A lone arginine stands out on this site, projecting from a strand in a surface otherwise rich in glutamate and aspartate. It belongs to a HicB-like antitoxin domain-containing protein from Methanosphaerula palustris, and the site takes in neighbouring strands, loops and a helical face. The binder was an antibody Fv. Every structure and binding effect described here was computed, not measured.

Target sequence: MRYLNYRILLRKEPESGYTTVTVPMLPGCVTYGETIDDAITMAREAIELSIEDLQEKGEDIPTEEGLLEYILTIEAHA

Starting antibody: VH: QVQLQESGPGLVKPSETLSLTCSISGVSLKRRHWSWIRQSPGKGLEWIGYIYRLRETIYNPSLKSRLTISVDTSKNQFSLKITSVTAADTAVYYCASAGRPFSNRLQYWGQGTPVTVSS VL: EIVLTQSPATLSVSPGGRASLSCRASQSINEYLSWYQQKPGQAPRLVIYGANYRETDISPRFSGSRSGTDFNLTISRMQSGDFAVYFCQQYYDIFTTFGQGTKLEIK

Predicted structure:
Amino acid sequence: MRYLNYRILLRKEPESGYTTVTVPMLPGCVTYGETIDDAITMAREAIELSIEDLQEKGEDIPTEEGLLEYILTIEAHA
Amino acid sequence: QVQLQESGPGLVKPSETLSLTCSISGVSLKRRHWSWIRQSPGKGLEWIGYIYRLRETIYNPSLKSRLTISVDTSKNQFSLKITSVTAADTAVYYCASAGRPFSNRLQYWGQGTPVTVSS
Amino acid sequence: EIVLTQSPATLSVSPGGRASLSCRASQSINEYLSWYQQKPGQAPRLVIYGANYRETDISPRFSGSRSGTDFNLTISRMQSGDFAVYFCQQYYDIFTTFGQGTKLEIK
């Protein structure tokens, strides 16, 4: 069984109340959920379908191999 | 190749229900967001709503009390109903879809069908 | 509601010239903005997505850019087929919205 990992970014939309999910390695993959759990479920489906679409078209499937992620804390001035 | 085509009556009387159908070929309904957009004469584009994977409808809040979007999977079609129409609902109506699943960028559009609300 | 304000309402450009169209969002939408071209009697056509990515078969004469909440569409070496109405669309929010349009006309 082959597994692929994708980071997802979640943000709550202030006016709609939905949680928006984007997938950095799949730029066209944007979805929404009413809760964080819904959004994660929708993101899994969207990623799976995006990969199926790429496979059907014979396109390379992007991966996050070699990607490093770090969160820098900085002091904000002005 | 994905193709969308709107159909329905071009004239609707005030207070009645506007009904439109979008016929789809080249792709299954299950895999994409399917949207209705309208364009009033001399005005910009207005998003009406979409249906997502045959289960969830999301409607423009300003219209939602009057809207129904539904699907017929056996015919590969989805439909729009707007109840209690007025002259403000006169527009060209488009069905549209994203090029990739779960994207609201609208790559595919029907030709549009004009609807006039008039006595 | 995320409001997109396009300017100018009408832009006149000579053939071979350069056009720059503006779209300003009422709040941050990151890069989730698309541009559409609409010729008379036709459906809109997707030109740019993600602020600066060209759709398939769109000429390199079209380019998009973003600075904060300000987005621009630039068309260089204007050809007769480029004179149309252009709309921006945000897809950052589940309730997608469109700008009111900019008419790009010859002269």

Heavy-chain residues carry the prefix H:, light-chain residues L:, and target residues none, with sequential numbering along each chain. Each mutant was built on the best design so far and compared with it, and only improvements were carried forward.

## Mutant 1: H:G99Q and H:F102M

From what the model said, H:G99Q with H:F102M likely had no effect on binding. In CDR-H3, a glycine gained a polar side chain and an aromatic ring gave way to a flexible thioether. Neither the starting antibody nor the mutant settled into a reliable pose, so there were no contacts to interpret.

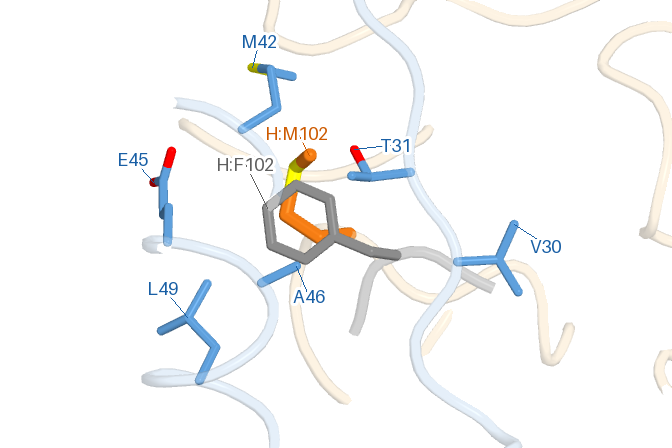
H:F102M near target Val30, Met42, Ala46 and Leu49, with the old side chain in gray, the new one in orange and target residues in blue. Each close-up shows one of several predicted models, with close polar atoms joined by dashes; the text follows the consensus of the predictions, so the two can differ.

## Mutant 2: H:Y52F and H:S103N

With H:Y52F and H:S103N, predicted engagement of the target persisted about unchanged. CDR-H2 lost a hydroxyl and CDR-H3 gained an amide, but the antibody's placement remained uncertain.

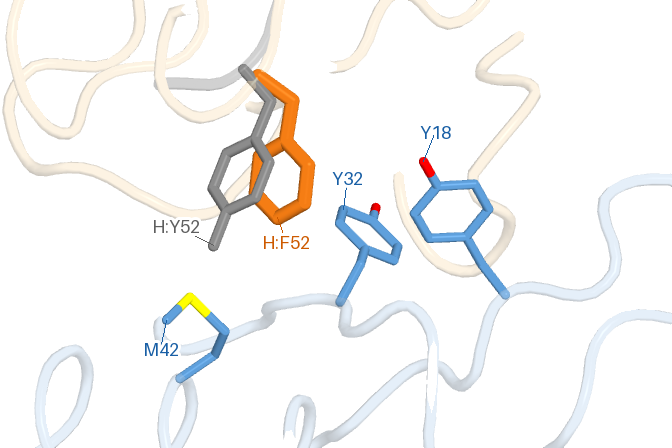
H:Y52F beside target Tyr18, Tyr32 and Met42, with the old binder laid onto the new pose.

## Mutant 3: H:R105K and L:Y91I

Relative to the starting antibody, H:R105K with L:Y91I made the modelled interaction neither stronger nor weaker. The first swap kept a positive charge in CDR-H3, and the second made an aromatic CDR-L3 position aliphatic. Again no trustworthy pose emerged, and the original sequence stayed.

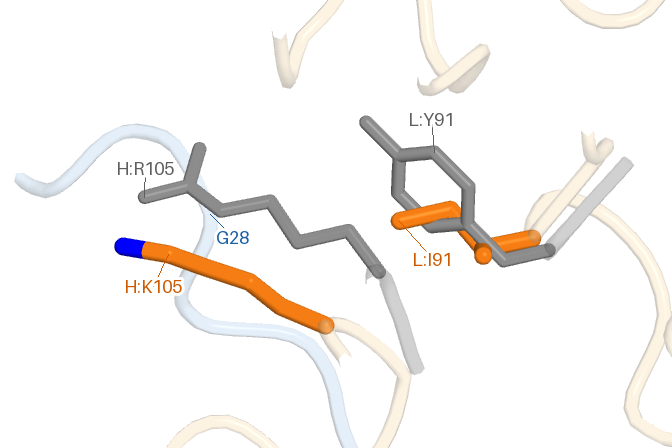
L:Y91I and H:R105K, shown with target Gly28.

## Mutant 4: H:E56D and L:D93S

With H:E56D and L:D93S present, the binder's hold was predicted to tighten. A defined pose now appeared, in which L:Ser93 of CDR-L3 hydrogen-bonded to Glu13, while H:Asp56 of CDR-H2 made no lasting contact. An aspartate beside Glu13 would probably have been repelled, whereas a serine can donate a hydrogen bond to the carboxylate. That is a plausible explanation, but the swaps were never separated. Both were kept.

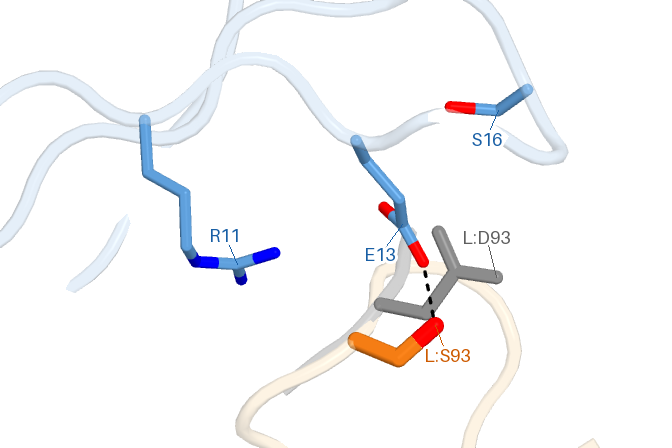
L:D93S beside target Arg11, Glu13 and Ser16.

## Mutant 5: H:R53F

H:R53F was evaluated for its effect on binding, and the prediction was favorable. H:Arg53 in CDR-H2 had rested against Met42, yet the phenylalanine found no consistent partner. The gains came nearby: H:Arg55 formed a salt bridge with Asp38, and H:Asp56 hydrogen-bonded to Tyr18, although it also approached the like charge of Glu34. The benefit therefore seemed indirect, perhaps a resettling of the loop. This became the best design so far.

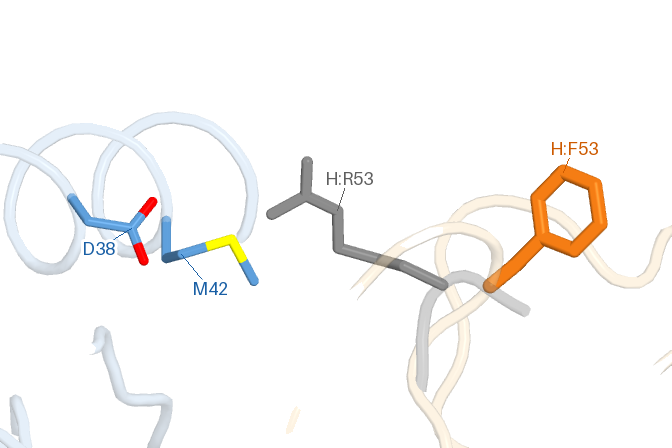
H:R53F with target Asp38 and Met42.

## Mutant 6: L:Y92E

Following L:Y92E, the binder was expected to bind less tightly. L:Tyr92 in CDR-L3 had lain against Arg11 and hydrogen-bonded to it through both backbone and side chain. Glutamate offered only a salt bridge, and hydrogen bonds from H:Phe102 to the Val30 backbone and from L:Tyr32 to Thr22 also vanished. Charge pairing was apparently a poor substitute for a ring that could support the arginine's flat guanidinium group.

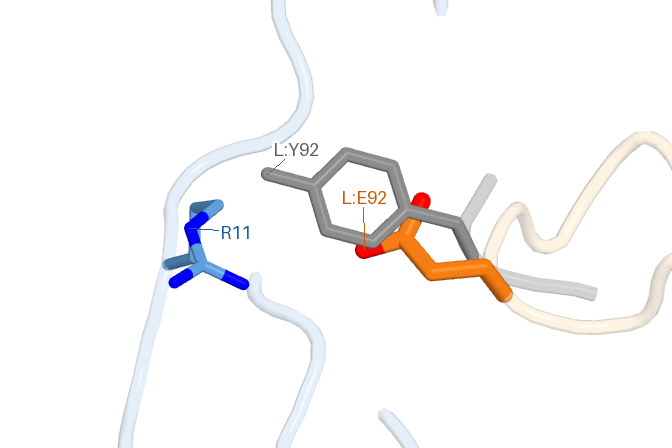
L:Y92E facing target Arg11.

## Mutant 7: H:Y52V

According to the model, H:Y52V likely diminished binding. H:Tyr52 had done double duty on the helix, covering Met42 and hydrogen-bonding to Glu45, and valine was presumably too short for either. H:Phe53 moved onto Met42, but H:Ile58 left target Tyr32 and L:Ile94 left Ser16.

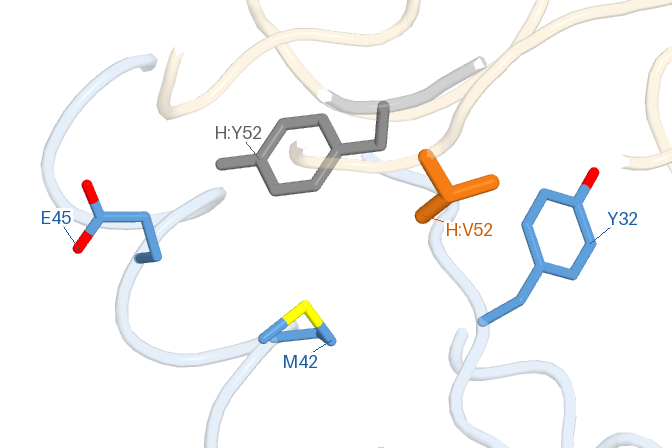
H:Y52V among target Tyr32, Met42 and Glu45.

## Mutant 8: L:Y49K

Computed engagement by the L:Y49K variant waned. This framework tyrosine had sat against Gly28, where the absence of a side chain lets a ring approach the target's backbone. Lysine made no stable contact. L:Tyr53 also came off Pro27, and H:Arg100 lost its salt bridges to Glu52 and Glu56, suggesting that the tyrosine helped position its neighbours.

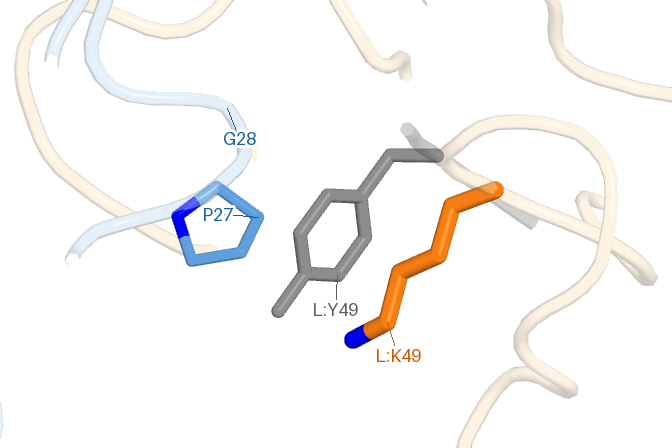
L:Y49K next to target Pro27 and Gly28.

## Mutant 9: H:P101V and L:Y49R

Relative to the best design so far, H:P101V with L:Y49R made the predicted interaction weaker. H:Pro101 in CDR-H3 had nestled among Gly28, Cys29 and Ser50, whereas valine touched Asp53 instead. Arginine, like lysine, failed to replace the ring on Gly28. H:Asp56 also drew close to the like-charged Asp38, and L:Tyr32 lost its bond to Thr22. Since L:Tyr49 was removed too, the proline's own contribution remained unclear.

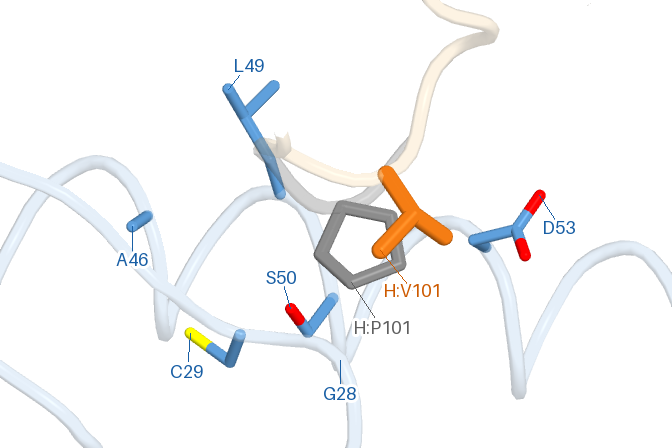
H:P101V among target Gly28, Cys29, Ser50 and Asp53.

## Mutant 10: H:Y52H and H:D56A

With H:Y52H and H:D56A in place, the modelled hold loosened. Histidine only grazed Glu45 and gave up Met42. Alanine removed the awkward charge near Glu34, but also the hydrogen bond to Tyr18. Further off, H:Arg31 slipped from Leu49, H:His33 from target Tyr32 and H:Arg100 from Glu52. Any electrostatic relief was seemingly outweighed by these losses.

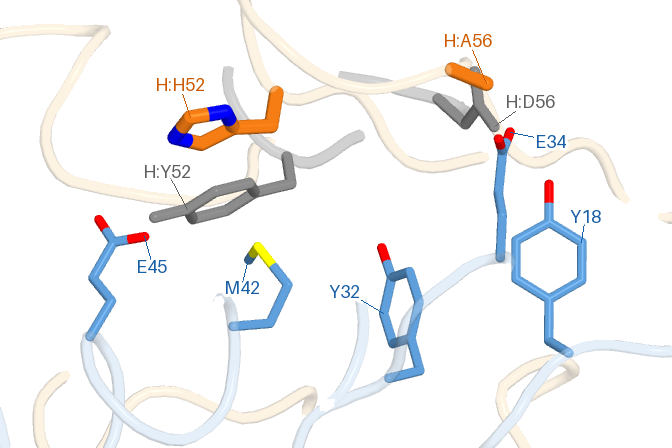
H:D56A and H:Y52H with target Tyr18, Glu34, Met42 and Glu45.

## Mutant 11: L:I94F

When L:I94F was assessed for binding, the computed verdict was strongly unfavorable. L:Ile94 in CDR-L3 had fitted against Ser16, Tyr18 and target Tyr32 while its backbone hydrogen-bonded to Glu13. With phenylalanine, the model could no longer place the antibody reliably. The likeliest reading was that the ring was too bulky for this recess.

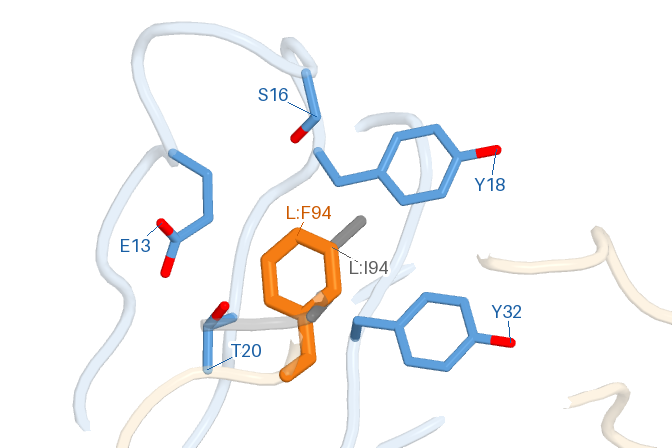
L:I94F beside target Glu13, Ser16, Tyr18 and Tyr32.

## Mutant 12: H:Y50R and H:Y52F

After H:Y50R and H:Y52F, the antibody was predicted to bind less tightly. In CDR-H2, H:Arg50 preserved the tyrosine's contact with target Tyr32 and added a hydrogen bond. H:Phe52 still covered Met42 but had no hydroxyl for Glu45. H:Arg31 left Leu49, and H:Asp56 moved away from both Tyr18 and Glu34. The missing hydroxyl may have mattered now that there was a pose to disturb, though the arginine could equally have been responsible.

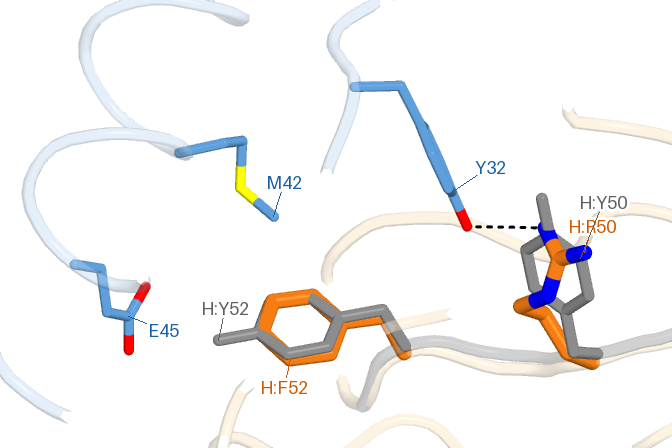
H:Y52F and H:Y50R against target Tyr32, Met42 and Glu45.

## Mutant 13: L:Y32L and L:I94V

Judging by the model, L:Y32L with L:I94V likely enhanced binding. In CDR-L1, leucine stayed against Thr22 but gave up the tyrosine's hydrogen bond there and its contact with Val30. L:Val94 retained Glu13, Tyr18 and target Tyr32, releasing Ser16. In CDR-H3, H:Pro101 shifted from Cys29 and Ser50 to Ala46, and H:Phe102 left Leu49. These mostly lost contacts did not explain the gain, although smaller side chains may have eased the fit. Both swaps were carried forward.

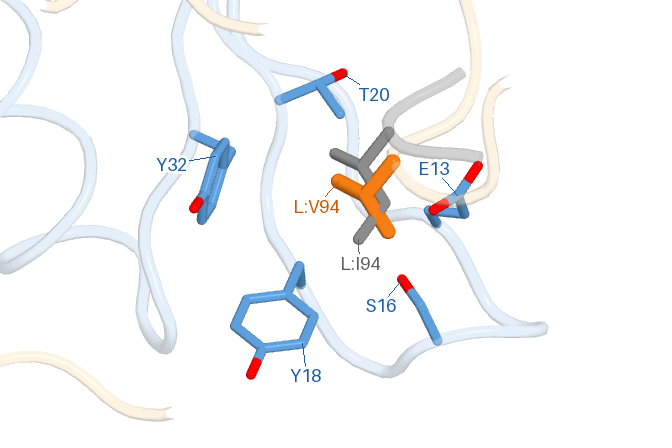
L:I94V with target Glu13, Ser16, Tyr18 and Tyr32.

## Mutant 14: H:H33F and L:F95Y

For the variant carrying H:H33F and L:F95Y, predicted engagement stayed much the same. In CDR-H1, phenylalanine kept the histidine's contact with target Tyr32 and traded its hydrogen bond for contact with Met42. In CDR-L3, L:Tyr95 lay along Glu15 and Ser16 just as the phenylalanine had, and H:Phe102 picked up Gly28. Each ring seemed to do roughly its predecessor's job, and neither swap was kept.

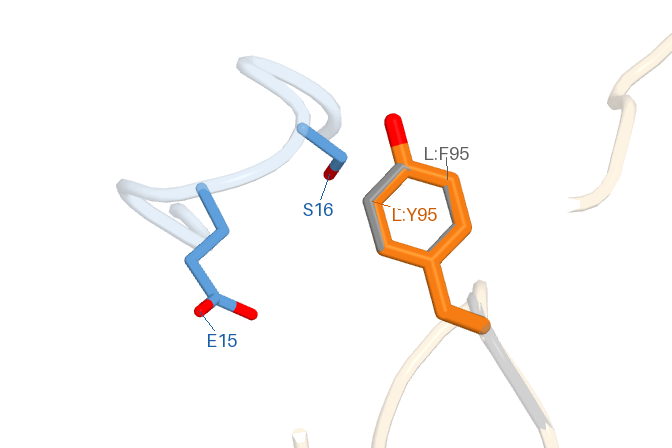
L:F95Y alongside target Glu15 and Ser16.

## Mutant 15: H:G99I and H:R100T

Against the best design so far, H:G99I with H:R100T left the computed interaction no stronger and no weaker. H:Arg100 had leaned on Leu49 and formed salt bridges with Asp53 and Glu56. Threonine instead hydrogen-bonded to the Gly28 backbone, as did H:Asn104, while H:Ile99 reached Asp53, which the glycine had not. H:His33 lost its hydrogen bond to target Tyr32. The new contacts may have offset the losses, or the salt bridges may have been worth little.

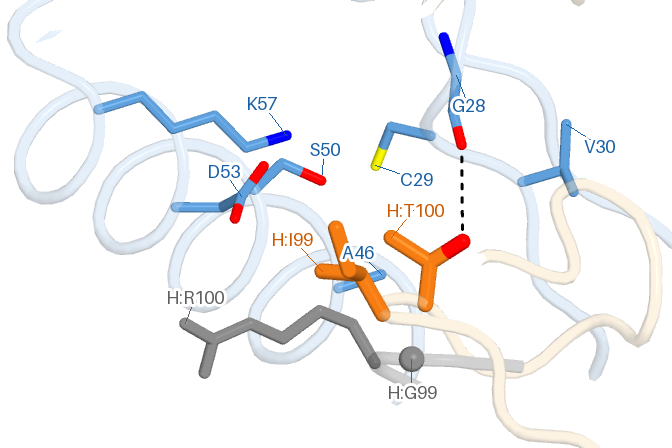
H:R100T and H:G99I near target Gly28, Ser50 and Asp53.

## Mutant 16: L:Y92R and L:F95I

Once L:Y92R and L:F95I were introduced, the hold was predicted to loosen sharply. L:Arg92 still touched Arg11 and found a hydrogen bond to Thr20, but it lost the tyrosine's bonds to Arg11 and brought like charges together. L:Ile95 fell away from Glu15 and Ser16. Adjustments elsewhere, including L:Glu1 bonding to Glu15 and L:Leu32 meeting Val30, did not compensate. Repulsion and the loss of both CDR-L3 rings could each have contributed.

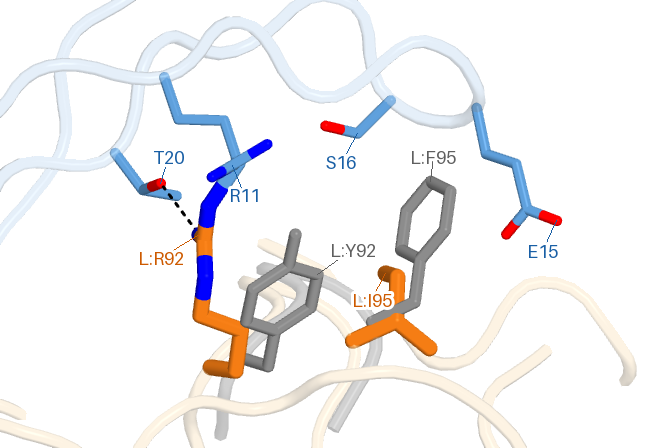
L:Y92R and L:F95I with target Arg11, Glu15, Ser16 and Thr20.

## Mutant 17: H:F102L and L:Y92N

H:F102L and L:Y92N were evaluated together, and the predicted effect on binding was unfavorable. H:Phe102 had contacted Cys29, Ala46 and Ser50. Leucine kept Ala46, reached Leu49 and made a main-chain hydrogen bond with Val30, while H:Pro101 slid from Ala46 and Leu49 to Gly28, Cys29 and Ser50. L:Asn92 merely brushed Arg11 and Thr20. CDR-H3 thus stayed engaged, making the missing tyrosine the likelier cause, in line with the earlier swaps there.

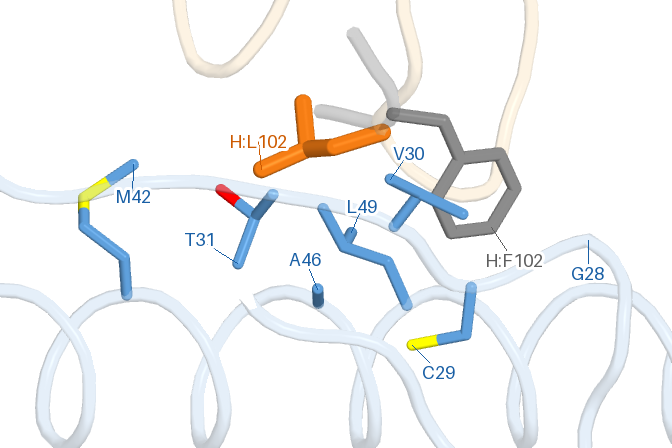
H:F102L among target Cys29, Val30, Ala46 and Leu49.

## Mutant 18: H:T57L and H:R100Y

Following H:T57L and H:R100Y, the binder was expected to bind about as tightly as the best design so far. H:Thr57 in CDR-H2 had no regular partner, and leucine only skimmed Tyr18. H:Tyr100 lay against Asp53 and hydrogen-bonded to it, replacing the arginine's salt bridges and its contact with Leu49. Again a positive charge appeared dispensable here, but with no gain the swaps were dropped.

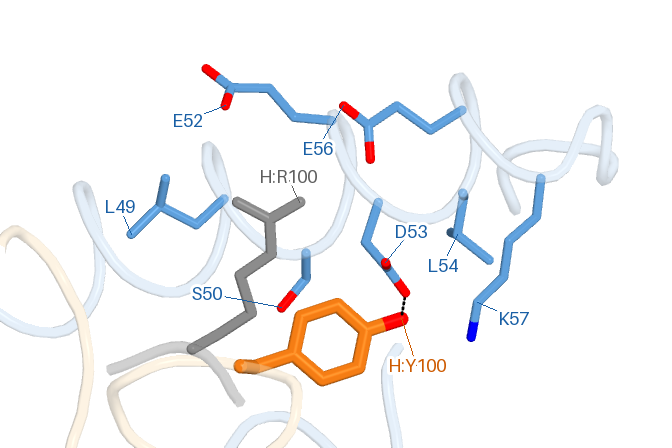
H:R100Y beside target Leu49, Asp53 and Glu56.

## What this target wants

The best design overall was mutant 13, carrying H:R53F, H:E56D, L:Y32L, L:D93S and L:I94V. Its predicted binding was far better than that of the starting antibody, with moderate confidence in the modelled interface.

Final antibody: VH: QVQLQESGPGLVKPSETLSLTCSISGVSLKRRHWSWIRQSPGKGLEWIGYIYFLRDTIYNPSLKSRLTISVDTSKNQFSLKITSVTAADTAVYYCASAGRPFSNRLQYWGQGTPVTVSS VL: EIVLTQSPATLSVSPGGRASLSCRASQSINELLSWYQQKPGQAPRLVIYGANYRETDISPRFSGSRSGTDFNLTISRMQSGDFAVYFCQQYYSVFTTFGQGTKLEIK

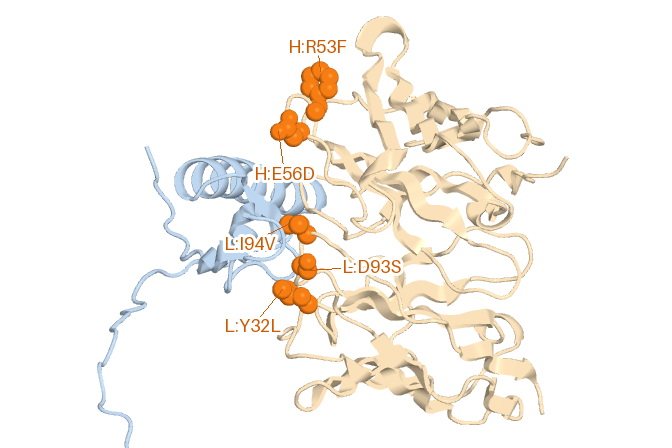
The whole final complex, with the target in pale blue, the binder in pale orange and side chains that differ from the start as orange spheres.

Along the target's strands and adjoining loop, the predictions favored a closely fitted CDR-L3: L:Tyr92 against Arg11, a neutral hydrogen-bond donor such as L:Ser93 at Glu13, a compact branched residue such as L:Val94 against Tyr18 and Tyr32, and probably a ring such as L:Phe95 over Glu15 and Ser16. Target Tyr32 was also surrounded by H:His33, H:Tyr50, H:Ile58 and H:Ser103.

On the helix, they favored H:Tyr52, with a ring for Met42 and a hydroxyl for Glu45, and phenylalanine over arginine beside it. H:Arg31 and H:Arg55 paired with Glu45 and Asp38, while H:Pro101 and H:Phe102 supplied nonpolar surface around Ala46, though none of these was tested alone. The framework's L:Tyr49 was preferred over Gly28, whereas H:Arg100 proved replaceable in paired swaps.

The predictions argued against extra bulk at L:Val94, shortening H:Tyr52, and trading L:Tyr49 or L:Tyr92 for a charged residue. Acidic as the site was, no mutant that added positive charge improved modelled binding, and well-fitted rings and small neutral side chains generally fared better.